# Substitutions in a nanobody against a dienelactone hydrolase domain protein

The starting design is a 125-residue nanobody modelled against surface loops of a dienelactone hydrolase domain-containing protein from rosids.

Target: MSGPQCCSNPPTINPSSGSGHVEKLGGLDSYVTGFPDSKLAILLVSDIFGFEAPNLRKLADKVAAAGFFVVVPDFLYGDPYAPEDANRPLPVWIKDHGPAKGFEDAKPVLGALRRKGFSAVGAAGFCWGGKVVVELAKHNFIQAAVLCHPSFVTVDDIKDVKVPISILGAEIDHMSPPEVVKQFEEVLTAKSEVKSHVKIFPTVAHGWTVRYNVEDEAAVKCAEEAHQNLLEWFLNHVKGIRSSL

Starting design: EVQLVESGGGLVQPGGSLRLSCAASGFTFSYNYMYWVRQAPGKGLEWVSEISHDGSSTKYPQSVRGRFTISRDNAKNTLYLQMNSLRPEDTAVYYCAKIGVYASPIDDDDLFFVRGQGTLVTVSS

Predicted starting complex, target first:
């Protein structure tokens, strides 16, 4: 366990990972994967390590295989957090890369998707990206949201969400501790107008969905459980496929 | 409730040394990266040091590197800052800090630091 957990288990950045490619979308370099003629898109908003993290691109490919066009924009402008930089700890780095700017930069990306014919867009956010996605969900820019081990998300944010939202929390999380995630659940349960799902995953820590060791079978299984929850949410609320359960 | 109580400040001559301490309570200390930040008179908050949850990694800005050493004792829930070769420009209120869990809306002055009341260090001949 570690804190700030946003910085834990940094990925080995690999810009050639995944089966998709990089193109400009809405002014941002973006990893894209899936079918260009799809009318359904999913936006994935990275953690502080950016859009070249291999496990994030692997997840993008999984979501694309379910029938979505998936976009992972570079909200960090090629400047992901570098844990080895002795002059730039997380609080210094974040002054250059605040989630508020990510929210503003997501708007042209969503506009470009609409002009390409994508009228239904879901979004998932990881850690730092969780705040970007919740802001999109508060302002009706997307049709469904998933927050994975979010950072910087408050109860007031959750009160203002206007779309179906799933929150996938870690038992061992200092940025969104289980107590806070339970408060999110209480607020969402009281909002009859918004479909919601909240789950706290036992034994896992902040970042587990995208910052796991691929050689650790137990860690992979734990991450894949969250990926399945994320995918089911988008199938139900972006594709309109109702769960048989 | 999170409490961070700094001590060890005082008046010291240039070239001197001080050791600051911070007693932490109300949260799991050993789960948290800890920070020293300082505020010189009339200036904004300046980051001074970072230490990982287990003490295995430390970071310093160039202005203090080689002179300041952050350390922690997780058994005692205590954070330390050893300050050597002090200069007049090190004069400030020093705060023990952690990153907050329930941040207010994001802006440049938010709120990523929960901090104590601070301890004054004055470096003057």
């Amino acid at each position: 366990m570690s804190g700030p957990q946003c910085c834990s288990n940094p990925p080995t950045i690999n810009p050639s990972s995944g089966s998709g490619h990089v193109e400009k979308l809405g002014g941002l370099d973006s990893y894209v994967t899936g079918f260009p003629d799809s009318k359904l898109a999913i936006l994935l908003v990275s953690d502080i390590f950016g859009f070249e993290a291999p496990n994030l691109r692997k997840l993008a490919d999984k979501v694309a295989a379910a029938g979505f066009f998936v976009v992972v924009p570079d909200f960090l402008y090629g400047d992901p957090y570098a844990p080895e930089d002795a002059n730039r700890p997380l609080p210094v780095w974040i002054k250059d890369h605040g989630p508020a700017k990510g929210f503003e930069d997501a708007k042209p990306v969503l506009g470009a998707l609409r002009r390409k014919g994508f009228s239904a867009v879901g979004a998932a956010g990881f850690c730092w990206g969780g705040k970007v996605v919740v802001e999109l969900a508060k302002h009706n820019f997307i049709q469904a949201a998933v927050l994975c081990h979010p950072s910087f998300v408050t109860v007031d944010d959750i009160k203002d969400v206007k779309v179906p939202i799933s929150i996938l929390g870690a038992e061992i999380d200092h940025m969104s501790p289980p107590e806070v995630v339970k408060q999110f659940e209480e607020v969402l349960t009281a909002k009859s107008e918004v479909k919601s799902h909240v789950k706290i995953f036992p034994t896992v820590a902040h970042g587990w969905t995208v910052r796991y060791n691929v050689e650790d079978e137990a860690a992979v299984k734990c991450a894949e459980e969250a990926h399945q929850n994320l995918l089911e949410w988008f199938l139900n609320h972006v594709k309109g496929i109702r769960s048989s359960l | 409730e999170v409490q961070l109580v700094e001590s060890g400040g005082g008046l010291v001559q240039p070239g001197g040394s001080l050791r600051l301490s911070c007693a932490a309570s109300g949260f799991t200390f050993s789960y948290n990266y800890m920070y020293w930040v300082r505020q010189a008179p009339g200036k904004g908050l300046e980051w001074v040091s970072e230490i990982s949850h287990d003490g295995s990694s430390t970071k310093y800005p160039q202005s203090v590197r080689g002179r300041f050493t952050i350390s922690r004792d997780n058994a005692k829930n205590t954070l330390y800052l050893q300050m050597n070769s002090l200069r007049p420009e090190d004069t400030a209120v020093y705060y023990c800090a952690k990153i907050g869990v329930y941040a207010s809306p994001i802006d440049d002055d938010d709120l990523f630091f929960v901090r104590g009341q601070g301890t004054l260090v004055t470096v003057s001949s």

Residues are numbered sequentially along each chain, not by an antibody scheme. All structures and binding effects are computed rather than measured, and may be mistaken.

The binder uses all three variable loops (CDR1 to CDR3) and part of its framework. Its Tyr35, Ile99 and Phe113 gather around target Pro91, while framework Trp47 lies against target Asn87, Pro89 and Val92. Binder Lys59 and Arg65 add hydrogen bonds nearby.

Each variant is made from and compared with the template, the best design so far. A substitution is carried forward only if it improves predicted binding.

## Phe112Asn

Phe112Asn replaces a CDR3 ring that rests on target Ile94 with a small amide. The variant is predicted to bind worse than the template. It has no reliable pose, but asparagine is probably a poor partner for this hydrophobic surface.

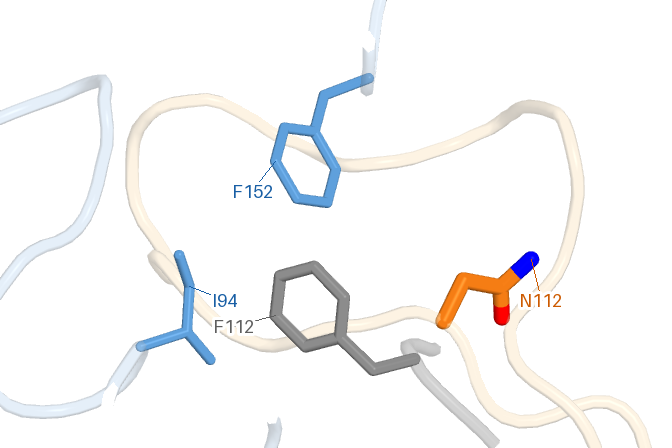
Phe112Asn beside target Ile94 and Phe152, with the old side chain gray, the new one orange and target residues blue. The close-ups each come from a single predicted structure, whose polar contacts are dashed; the text goes by what most predictions agree on, which may be fewer bonds.

## Tyr33Ser

Tyr33Ser removes a CDR1 ring that lies against target Gly3 and Pro4. Under this substitution, the interface is expected to weaken. The binder's placement becomes uncertain, and serine presumably cannot cover the proline as a flat ring does.

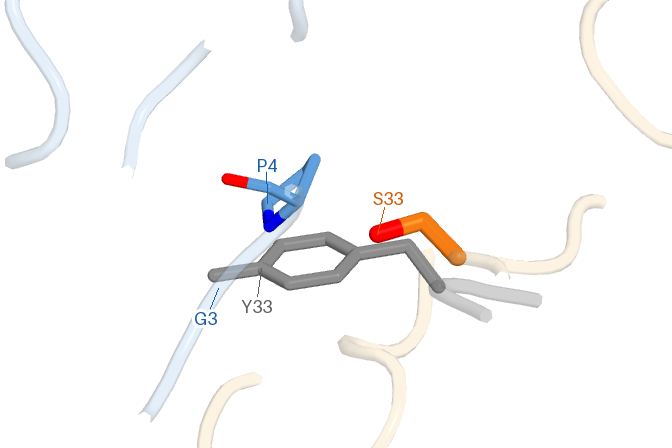
Tyr33Ser with target Gly3 and Pro4.

## Glu50Phe

Glu50Phe puts an aromatic ring in CDR2, where glutamate grazes target Pro89 and Leu90. The binder carrying it falls far below the template in predicted binding. No dependable pose emerges. Despite its light contact, glutamate may have a shape and polar reach that this site requires.

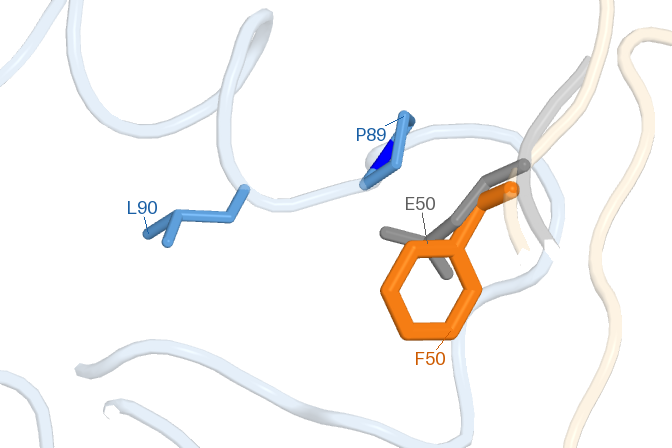
Glu50Phe with target Pro89 and Leu90.

## Ile106Asn

Ile106Asn places a polar group at a CDR3 position that contacts target Pro99. The variant is predicted to bind about as well as the template and is not kept. Asparagine makes no lasting target contact, suggesting that the original one contributes little.

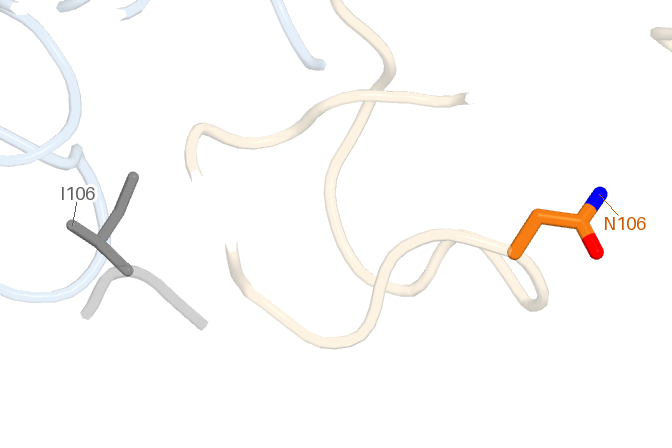
Ile106Asn, with the old binder laid onto the new pose.

## Ile99Met

Ile99Met exchanges a branched CDR3 side chain, lying against target Pro4 and Pro91, for a longer, flexible one. The modelled interface becomes stronger, and this variant becomes the template.

Methionine contacts target Leu90, Pro91, Ile94 and Phe152, while the backbone hydrogen bond from binder Tyr31 to target His174 is lost. Better reach into the hydrophobic patch probably outweighs that loss.

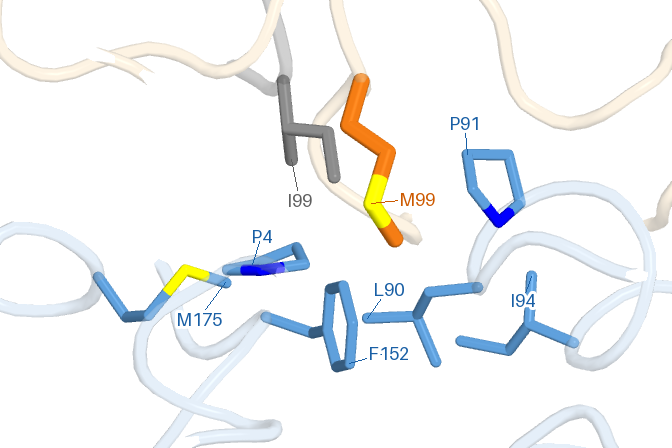
Ile99Met among target Pro4, Leu90, Pro91, Ile94, Phe152 and Met175.

## Ala103Glu

Ala103Glu adds a negative charge at a CDR3 position with no persistent target contact. The resulting binder outperforms the template in predicted binding, so the template now carries Ile99Met + Ala103Glu.

Glutamate only brushes target Thr154, but the pose shifts. Binder Val101 gains a backbone-to-backbone hydrogen bond with target Phe152 and a contact with Met175, and binder Tyr102 meets target Pro177. The benefit seems to come through these neighbors.

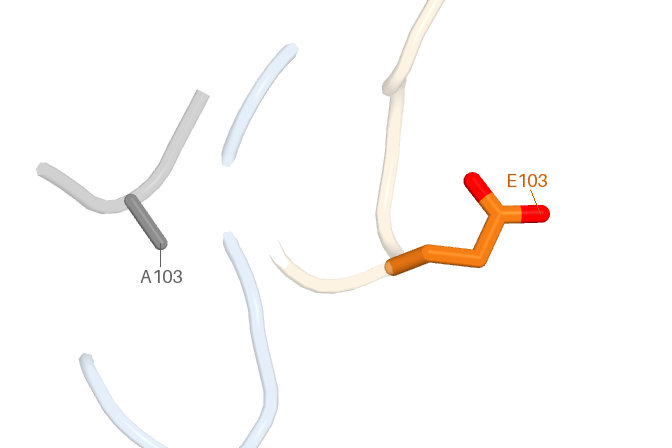
Ala103Glu, with the old binder laid onto the new pose.

## Glu50Asp

Glu50Asp shortens the CDR2 acid that lightly touches target Pro89. The variant is predicted to bind far worse and cannot be placed with confidence. Since phenylalanine also fares badly, the site probably needs a carboxylate held at glutamate's length, although the target contacts do not show why.

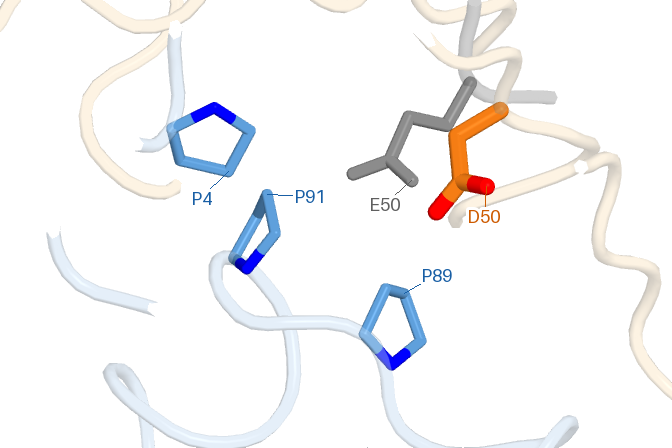
Glu50Asp with target Pro4, Pro89 and Pro91.

## Tyr35Phe

Tyr35Phe removes only the hydroxyl from a CDR1 ring resting on target Pro91. Under this change, the interface is expected to become far weaker. No reliable pose remains, and ring packing does not explain the loss. The hydroxyl may support a polar interaction that organizes the binding surface.

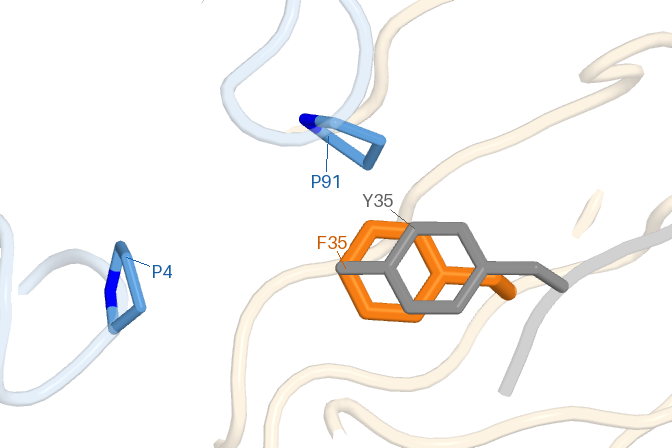
Tyr35Phe with target Pro4 and Pro91.

## Ser104Gly

Ser104Gly removes a CDR3 side chain that grazes target Asp156. The binder carrying it greatly underperforms the template in predicted binding.

Glycine brushes target Thr154, and binder Tyr102 loses its packing against target Pro177 and Val180. Binder His53 gains a hydrogen bond to the backbone of target Met1 and a contact with Ser2, apparently without compensating. Glycine's backbone freedom may unsettle the loop that presents Tyr102.

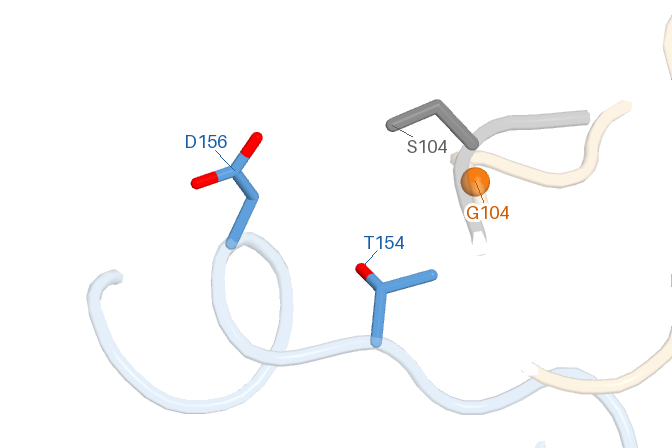
Ser104Gly with target Thr154 and Asp156.

## Tyr102Asn

Tyr102Asn replaces the CDR3 ring covering target Pro177 and Val180. The variant is predicted to bind worse.

Asparagine only skims target Phe152 to Thr154, Met175 to Pro177, and Val180. Binder Pro105 gains a contact with target Pro99, but binder Val101 loses its backbone bond to target Phe152. Scattered light contacts seem a poor replacement for a seated ring.

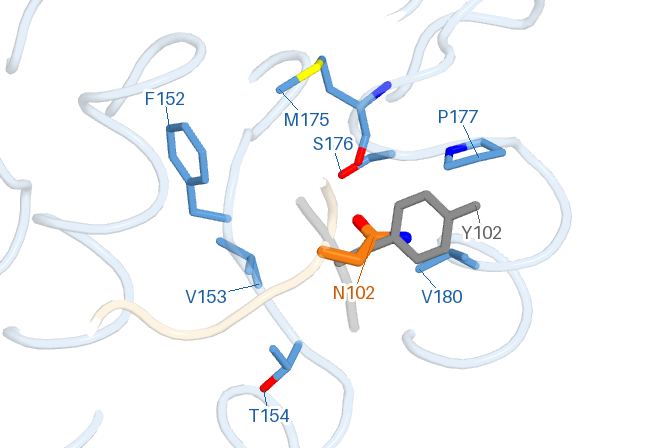
Tyr102Asn with target Phe152 to Thr154, Met175 to Pro177, and Val180.

## Met99Gly

Met99Gly deletes the CDR3 side chain that sits against target Leu90 and Pro91 in the current template. The computed interface becomes far weaker. The pose is uncertain, but glycine probably leaves a gap at the hydrophobic patch that isoleucine partly fills and methionine fills better.

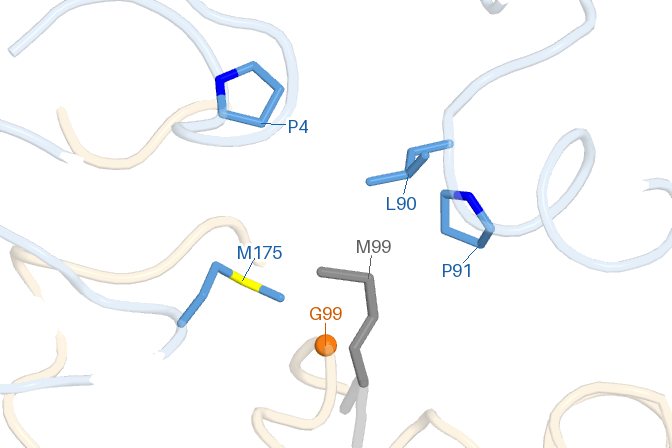
Met99Gly with target Pro4, Leu90, Pro91 and Met175.

## Ser104Tyr

Ser104Tyr introduces a large ring where the CDR3 serine brushes target Asp156. This binder roughly matches the template in predicted binding and is not kept. Tyrosine grazes target Thr154, and binder Ile106 regains contact with target Pro99. The position apparently accepts bulk, consistent with flexibility being glycine's drawback.

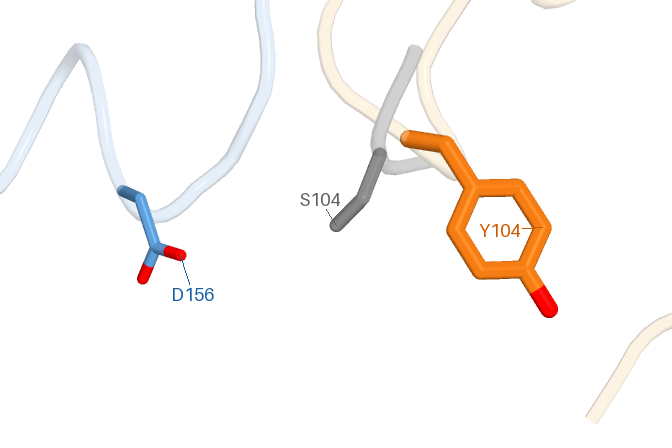
Ser104Tyr with target Asp156.

## Tyr31Lys

Tyr31Lys swaps the CDR1 ring lying against target His174 for a flexible, positively charged chain. The variant is predicted to bind worse. Lysine still contacts His174, so the contacts alone do not explain the result. A flat ring may simply suit histidine better.

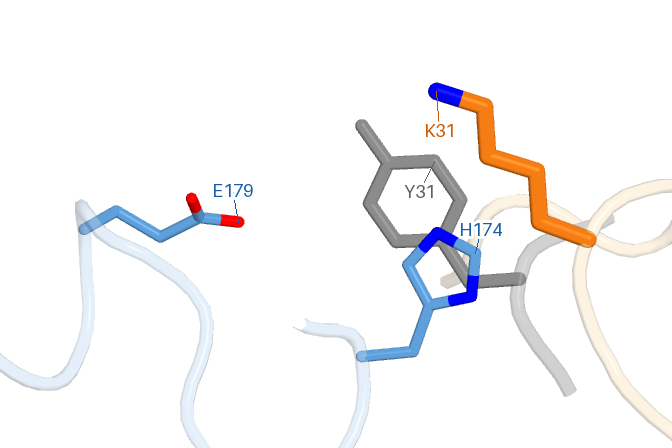
Tyr31Lys with target His174 and Glu179.

## Val101Gly

Val101Gly trims a CDR3 residue that contacts target Met175 and shares a backbone hydrogen bond with target Phe152. The modelled interface becomes neither appreciably stronger nor weaker, and valine stays. Glycine only grazes target Phe152 and Thr154, so valine's interactions appear dispensable in this template.

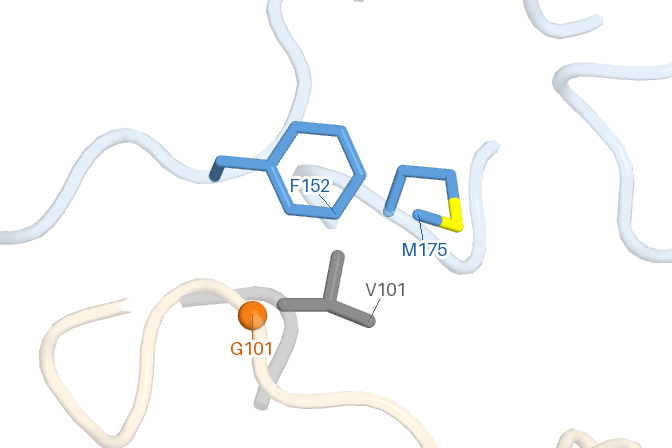
Val101Gly with target Phe152 and Met175.

## Tyr33Arg

Tyr33Arg replaces the CDR1 tyrosine that covers target Gly3 and Pro4 and now also hydrogen-bonds to the Gly3 backbone. The binder carrying it falls far short of the template in predicted binding. It has no trustworthy pose. Together with the serine result, this suggests that hydrogen-bonding ability without the ring is insufficient.

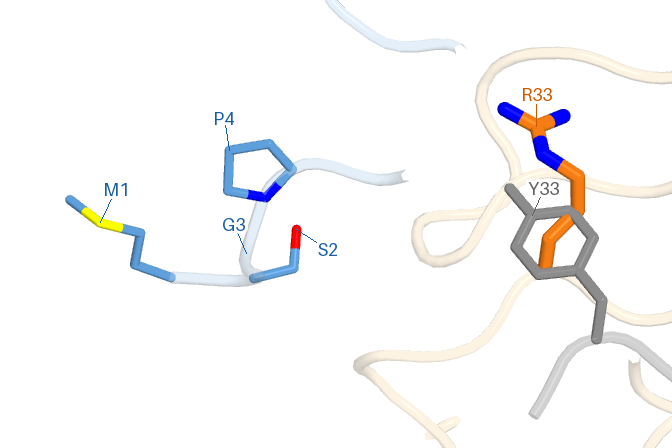
Tyr33Arg with target Met1, Ser2, Gly3 and Pro4.

## Gly100Ala

Gly100Ala adds a methyl group at a CDR3 position that lightly touches target Phe152. The variant is predicted to bind better and becomes the template. Alanine makes the same light contact, which does not account for the gain. It may steady the loop by restricting the backbone.

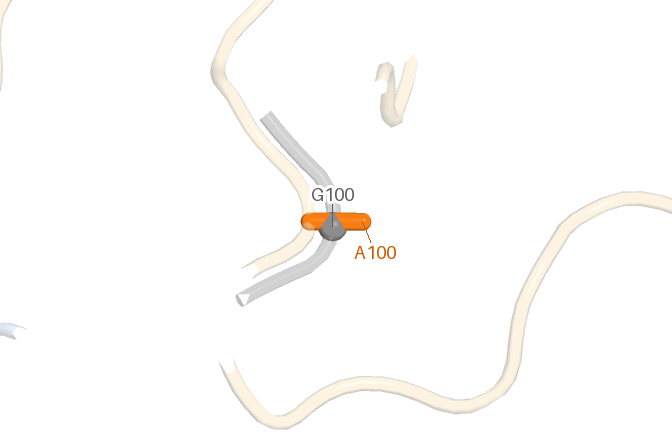
Close-up of Gly100Ala.

## The resulting design

The best design carries Ile99Met + Gly100Ala + Ala103Glu. It is predicted to bind far better than the start, and its interface is modelled with confidence.

Final design: EVQLVESGGGLVQPGGSLRLSCAASGFTFSYNYMYWVRQAPGKGLEWVSEISHDGSSTKYPQSVRGRFTISRDNAKNTLYLQMNSLRPEDTAVYYCAKMAVYESPIDDDDLFFVRGQGTLVTVSS

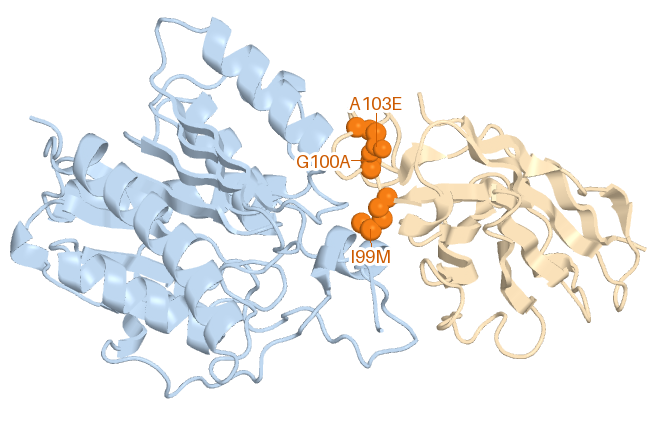
The final complex, with the target pale blue, the binder pale orange and the side chains of Ile99Met + Gly100Ala + Ala103Glu as orange spheres.

## What this target wants from a binder

The predictions favor hydrophobic cover over target Leu90, Pro91, Ile94 and Phe152, supplied by a long, flexible methionine at binder position 99 and rings at 35 and 112. Position 35 also needs its hydroxyl. Around this center, they favor tyrosine at binder position 33 against target Gly3 and Pro4, at 31 against target His174, and at 102 against target Pro177 and Val180.

Binder residues with little direct contact matter too: the models prefer glutamate at 50 and 103, and alanine over glycine at 100. Glycine at 101, tyrosine at 104 and asparagine at 106 are tolerated without benefit. The predictions argue against replacing interface rings with small polar or charged side chains, exchanging Glu50 for a shorter acid or a ring, and placing glycine at 99 or 104.